Side-chain swaps in a minibinder against a Barstar family protein

The target is a Barstar family protein from Betaproteobacteria.

Target sequence: MSAMSQKLQKLLAEPRFAGIYHLPHSDRKALKQATQALRYGWLQADLEGLREIAPALAKLGGDLRLPDWYGANYDALADCLTDLAWNDAPGYVLLVAGADALHAHDETAFATLNEVFAQVVDHWREAGVPFWVFYDLRADGLATLPTLAAG

Starting binder sequence: MSEEEMEKEAREMFRKVFDGLPEDIKRHGGPVSLALSLVDVAEKFPDLDDDKIMEVFKEFMAEVLKLYQ

Here is the predicted structure of the unmutated complex.
Amino acid sequence: MSAMSQKLQKLLAEPRFAGIYHLPHSDRKALKQATQALRYGWLQADLEGLREIAPALAKLGGDLRLPDWYGANYDALADCLTDLAWNDAPGYVLLVAGADALHAHDETAFATLNEVFAQVVDHWREAGVPFWVFYDLRADGLATLPTLAAG
Amino acid sequence: MSEEEMEKEAREMFRKVFDGLPEDIKRHGGPVSLALSLVDVAEKFPDLDDDKIMEVFKEFMAEVLKLYQ
């Protein structure tokens, strides 16, 4: 396990700090390794090139394998992510890649999406279960976050 | 050490990490690097309440985002 994966594992093991964070693209592998080491559920979606919320909500449904009753709207997303009965785990990590275009073209919709994710995080925290959200934001459309190891 | 002193030192630990980031990265935030500091702060001040650590962290993030938003 890499040094970065060990640092991420320490962070993810602290349910009290669960929330929404940005992750440098180069750390995606380390994040998945840390998630697997903790036996947390791994959820991954790729919104690359999507500028509008409607197709982004549809893509989330497919990529996250949400149930057939998911109606591709904010309320349905919150309902599915606070249920997760089909993916029982002691904690969850959601990686969202390619959100640059949505963020740049519809800031209000992106803010609302993050409000939904914050609601999901709070729901699970009340249940004693950490729900982590990481945005894999690429440099070519937005500034990258610093790497955990690169400083 | 009082709770107020521990909160002040936690804030200074977050600032030290943030100030050490490249300027371009500061402009667009560095929440993962700061999030790793949460573990360091919690370990250094085991008597500081988790809610207070998160409150200080969120206040610090709000401050720095205003400077670069």

All structures and binding effects here are model predictions, and experiments might show something different.

Step 1. The swap L38F changes binder Leu38, which rests against target Phe17 from helix 3. The variant is a poorer predicted binder, so the starting design remains the parent sequence, on which further swaps are made. No reliable bound arrangement emerges. The rigid ring may fit poorly in a space that suits leucine.

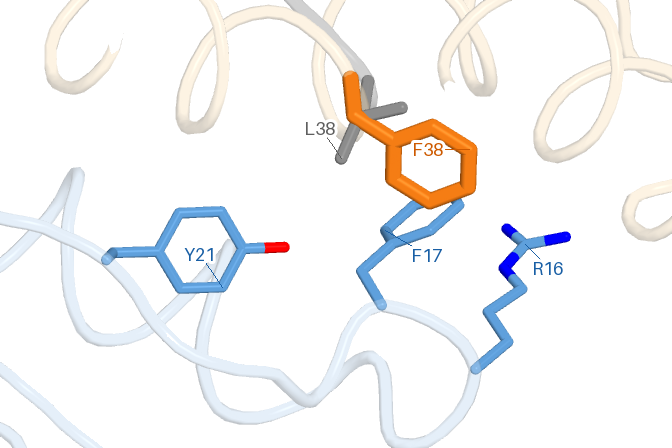
L38F, overlaid on the parent's pose near target Arg16, Phe17 and Tyr21, with the old side chain gray, the new one orange and target residues blue. Each close-up shows one of several predicted models, with close polar atoms joined by dashes; the text counts only contacts that most of the models share.

Step 2. P31G replaces a binder loop proline that lies against target Leu145. The swap is computed to be strongly favorable and enters the parent sequence. Gly31 only grazes target Tyr21 and His22, but the binder shifts: its Ile25 meets target Pro24, its His28 meets target Leu137, and its Val32 trades packing against target His22 for a backbone-to-backbone hydrogen bond with that residue. Glycine probably permits a loop conformation that proline's ring restricts.

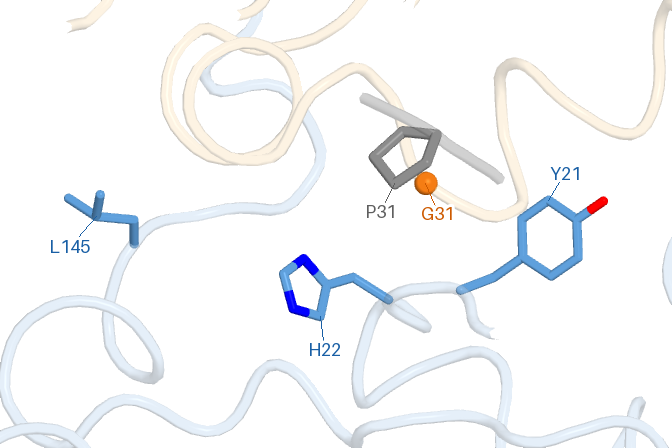
P31G, with target Tyr21, His22 and Leu145.

Step 3. A10V, A35S and M54Y come together. Binder Ala10 in helix 1 has no lasting target contact, Ala35 in helix 3 touches target Tyr21, and Met54 in helix 4 touches target Phe17. The result is a much poorer predicted binder and is set aside. It cannot be placed on the target with confidence. New hydroxyl groups at nonpolar contacts could be costly, as could added bulk, but no single swap can be blamed.

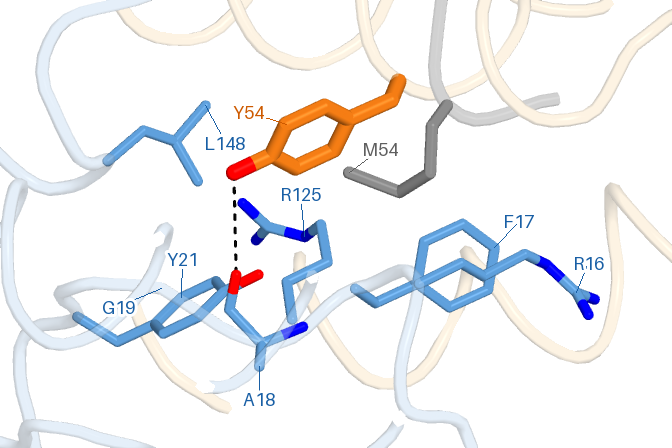
M54Y, with nearby target residues including Phe17, Tyr21 and Arg125.

Step 4. L36V shortens a helix 3 side chain that spans target Met4, Lys7, Leu8 and Leu11. This is computed to be unfavorable, and leucine stays. Val36 reaches only Lys7 and Leu11, which suggests that nonpolar character is not enough without the length to cover this face of the target helix.

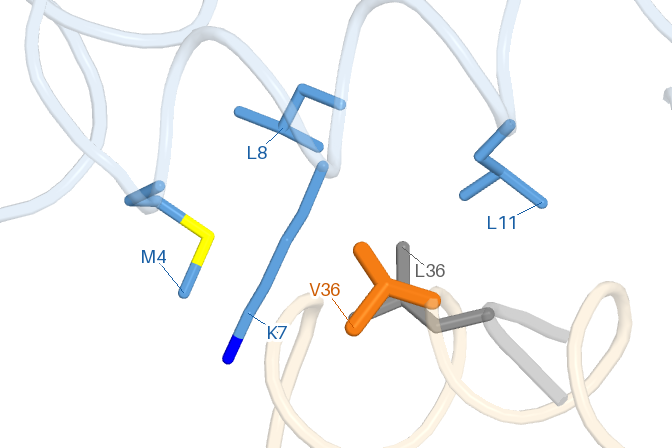
L36V, with target Met4, Lys7, Leu8 and Leu11.

Step 5. This step combines L21Y, D24R and D50E. Binder Leu21, in a loop, and Asp24, in helix 2, have no regular target partners, while Asp50 in helix 4 packs and forms a salt bridge with target Arg16. The combination is computed to be very unfavorable and is dropped. Tyr21 of the binder stays clear of the target, and Arg24 only brushes target Ala139 and Asp140. Glu50 lies against target Arg16 and Phe17, but without the salt bridge and close to target Glu14. Repulsion between the two acids may contribute, though the effects are not separated.

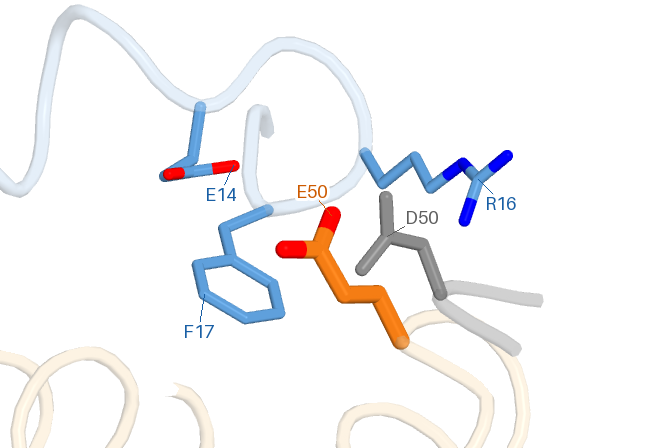
D50E, with target Glu14, Arg16 and Phe17.

Step 6. S33A removes the hydroxyl from binder Ser33, a helix 3 residue in light contact with target Pro24. A much poorer predicted binder results, leaving the parent sequence unchanged. Ala33 makes no persistent target contact. So small a loss does not explain so large an effect, although the site may prefer a polar side chain.

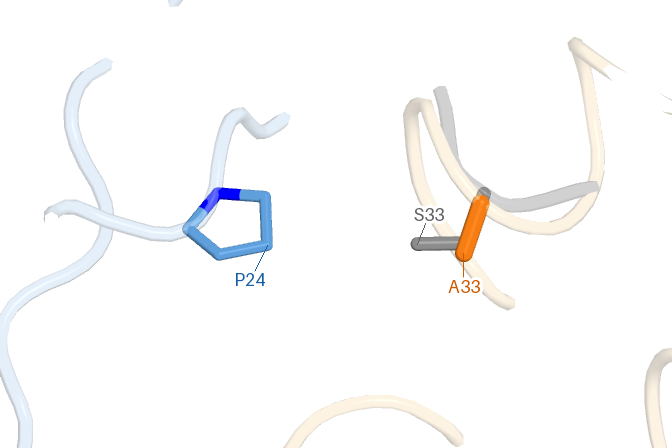
S33A, with target Pro24.

Step 7. M54F puts a ring in place of the helix 4 methionine that touches target Phe17. The swap is computed to be about neutral and is not kept. Phe54 holds the same contact, and binder Asp51 gains a salt bridge with target Arg16. Binder Asp50 now touches target Phe17 but also nears the like charge of target Glu14, so gains and costs may cancel.

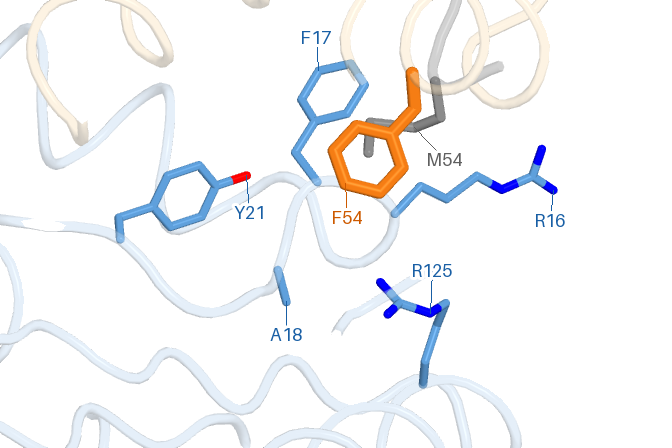
M54F, with target Arg16, Phe17, Ala18, Tyr21 and Arg125.

Step 8. H28L, V32N and L38F are made at once. Binder His28 in helix 2 contacts target His22 and Leu137. In helix 3, Val32 hydrogen-bonds to the target's His22 backbone and nestles against its Leu23 and Phe134, while Leu38 meets target Phe17. The variant is a far poorer predicted binder and is discarded. Its position on the target is uncertain. L38F was unfavorable alone in step 1, and a polar asparagine in valine's nonpolar niche plausibly adds to the cost.

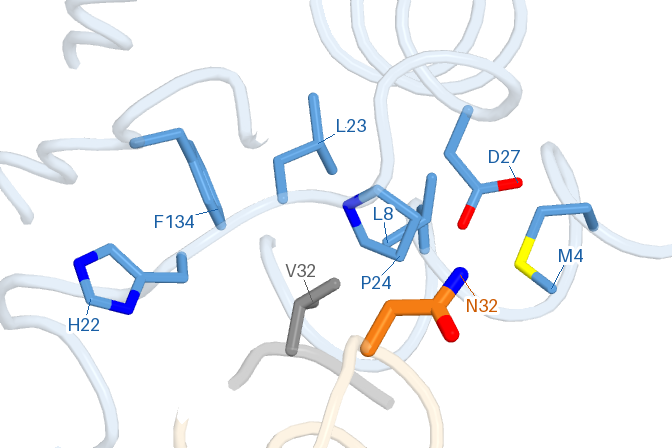
V32N, overlaid on the parent's pose among target residues including His22, Leu23 and Phe134.

Step 9. H28L now accompanies G31W and L36E. In the parent sequence, His28 touches target His22 and Leu137, Gly31 skims target Tyr21 and His22, and Leu36 covers target Met4, Lys7, Leu8 and Leu11. Together the swaps are computed to be highly unfavorable, and none is retained. There is no dependable complex to inspect. Tryptophan may crowd the loop and glutamate may disrupt nonpolar packing, but each swap's share is unknown.

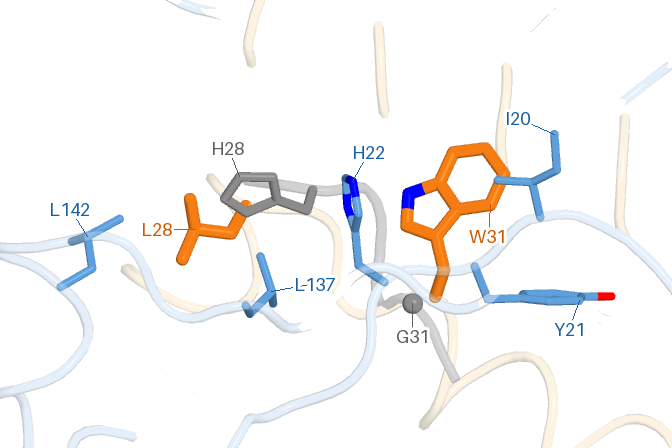
H28L and G31W, overlaid on the parent's pose near target Ile20, Tyr21, His22, Leu137 and Leu142.

Step 10. L21F enlarges a binder loop residue that has no sustained contact with the target. This gives a poorer predicted binder, so Leu21 remains. Phe21 finds no target partner either, yet binder His28 loses its contact with target Leu137. The effect is probably indirect, with the ring disturbing how helix 2 sits.

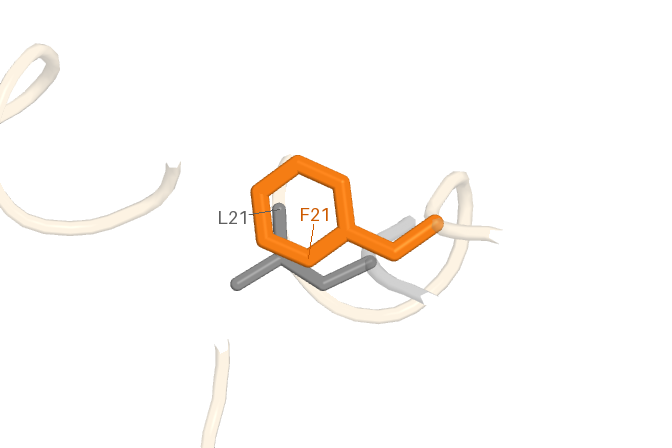
L21F, with no target residue close enough to be drawn.

Step 11. S33R places a long, positive side chain where helix 3 has a serine just reaching target Pro24. The variant is a better predicted binder and becomes the parent sequence. Arg33 lies against target Met4 and forms a salt bridge with target Asp27. Arginine likely suits the site because its carbon stem can pack while its charged tip reaches an acid beyond serine's range.

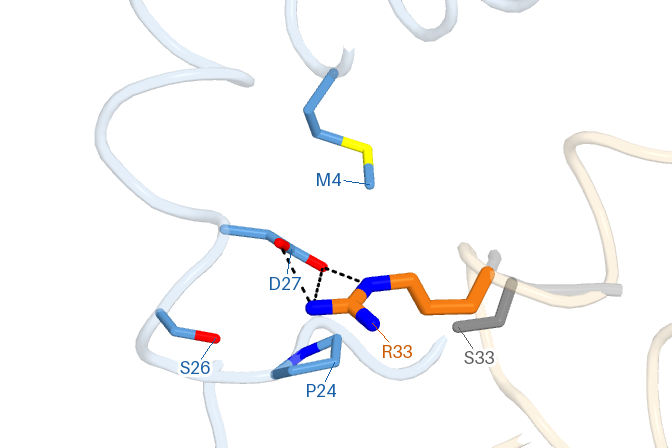
S33R, with target Met4, Pro24, Ser26 and Asp27.

Step 12. L36E is made alone, at the helix 3 leucine that contacts target Met4, Lys7, Leu8 and Leu11. It is computed to be unfavorable and is not carried forward. Glu36 keeps only Lys7 and Leu8, and binder Ile53 parts from target Phe17. Despite the lysine, this patch appears to reward nonpolar coverage more than an opposite charge.

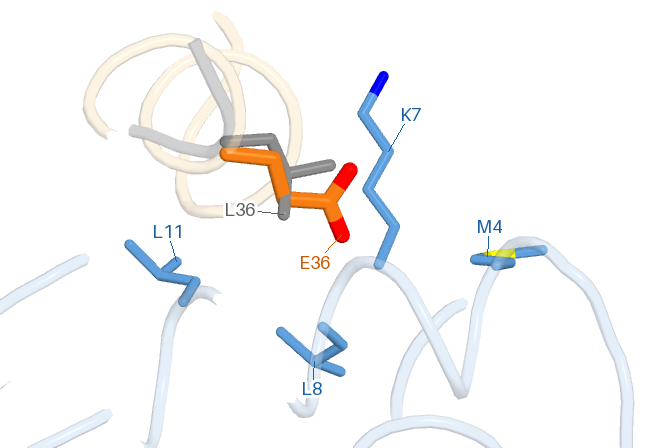
L36E, with target Met4, Lys7, Leu8 and Leu11.

Step 13. M61R changes a helix 4 methionine that leans on target Thr147. Predicted binding is essentially unchanged, and the parent sequence stands. Arg61 instead donates a hydrogen bond to the backbone of target Leu148, apparently exchanging one interaction for another of similar worth.

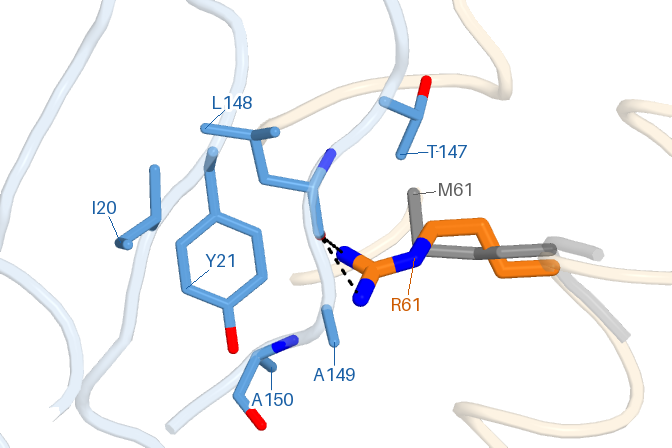
M61R, with target residues including Tyr21, Thr147 and Leu148.

Step 14. L38I replaces the helix 3 leucine beside target Phe17 with its isomer. The outcome is a much poorer predicted binder, and leucine is retained. Ile38 still touches Phe17, while binder Ile53 loses contact with that ring and binder Asp50 gains it. These modest changes hardly account for the size of the drop, but branching nearer the backbone may upset the shared packing.

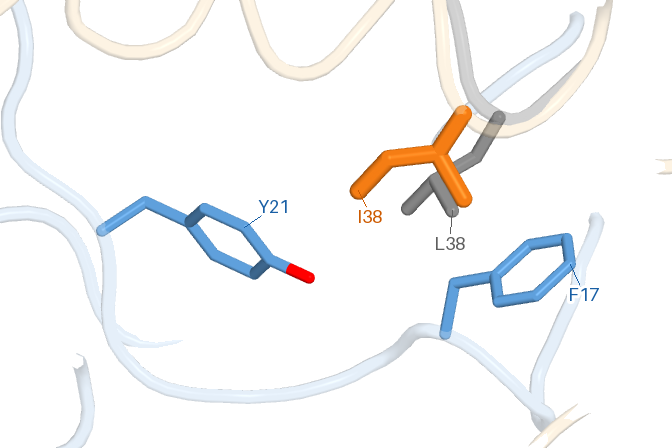
L38I, with target Phe17 and Tyr21.

Step 15. D24Y, D50K and M61Q are combined. Binder Asp24 in helix 2 has no stable target contact; in helix 4, Asp50 pairs with target Arg16 and Met61 touches target Thr147. The set is computed to be favorable, and all three swaps join the parent sequence. Tyr24 lies across target Leu137, Arg138 and Ala139, Lys50 contacts target Glu14, Arg16 and Phe17, and Gln61 just brushes target Leu148. Binder Asp49 takes over the salt bridge to Arg16, and binder Arg33 adds contact with target Pro24. The tyrosine's broad surface and a positive charge near Glu14 may both help, but neither is tested alone.

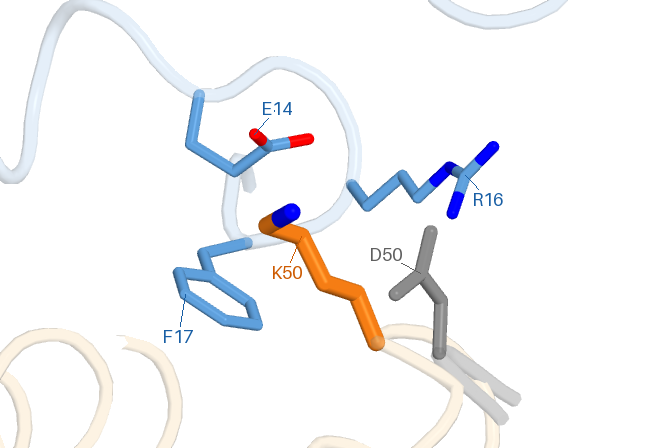
D50K, with target Glu14, Arg16 and Phe17.

Step 16. L38W brings the largest side chain to the helix 3 position that meets target Phe17. Computed to be strongly unfavorable, the swap is left out. Trp38 reaches target Leu11, Glu14 and Phe17, and binder Met54 and Phe57 gain contacts with target Arg16 and Phe17, respectively. However, binder Ala42 loses target Phe17, binder Lys50 loses target Glu14, and the salt bridge from binder Asp49 breaks. The bulky ring seems to make its contacts by displacing its neighbors.

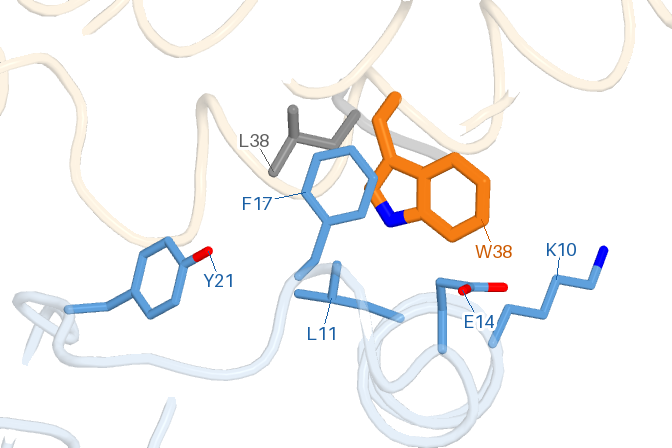
L38W, with target Lys10, Leu11, Glu14, Phe17 and Tyr21.

The best design of the series carries D24Y, P31G, S33R, D50K and M61Q, and is a far better predicted binder than the start.

Final binder sequence: MSEEEMEKEAREMFRKVFDGLPEYIKRHGGGVRLALSLVDVAEKFPDLDKDKIMEVFKEFQAEVLKLYQ

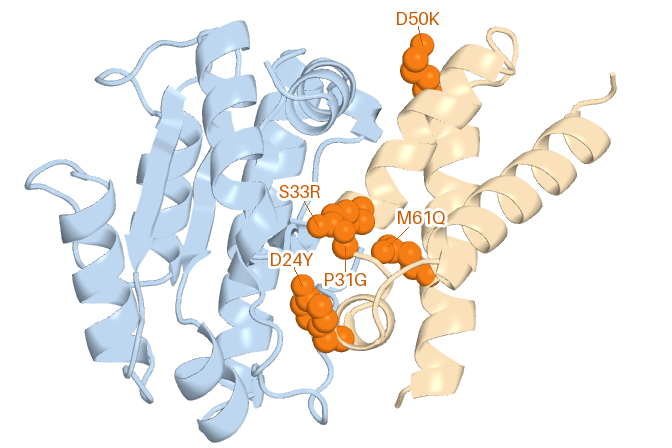
The final complex, with the target pale blue, the binder pale orange and the side chains that differ from the start as orange spheres.

The predictions favor a closely fitted nonpolar face on binder helices 3 and 4. Binder Leu38, Ala42, Ile53 and Met54 surround target Phe17, binder Ala35 and Phe57 meet target Tyr21, and binder Leu36 and Val39 cover the target helix around Leu11. Leucine is preferred over valine or glutamate at binder position 36, and over phenylalanine, isoleucine or tryptophan at 38. Position 54 tolerates phenylalanine, and 61 tolerates arginine.

Beside this core, the predictions favor glycine at binder position 31, with Val32 hydrogen-bonded to the target backbone and Ile25 and His28 packed alongside. They also favor arginine at 33, facing target Asp27, and, as a set, Tyr24, Lys50 and Gln61. Binder Glu43 and Asp49 supply acids for target Lys10 and Arg16. The things to avoid are proline at 31, alanine at 33, an aromatic ring at binder position 21, and extra bulk or altered branching at 38, even when it adds contacts.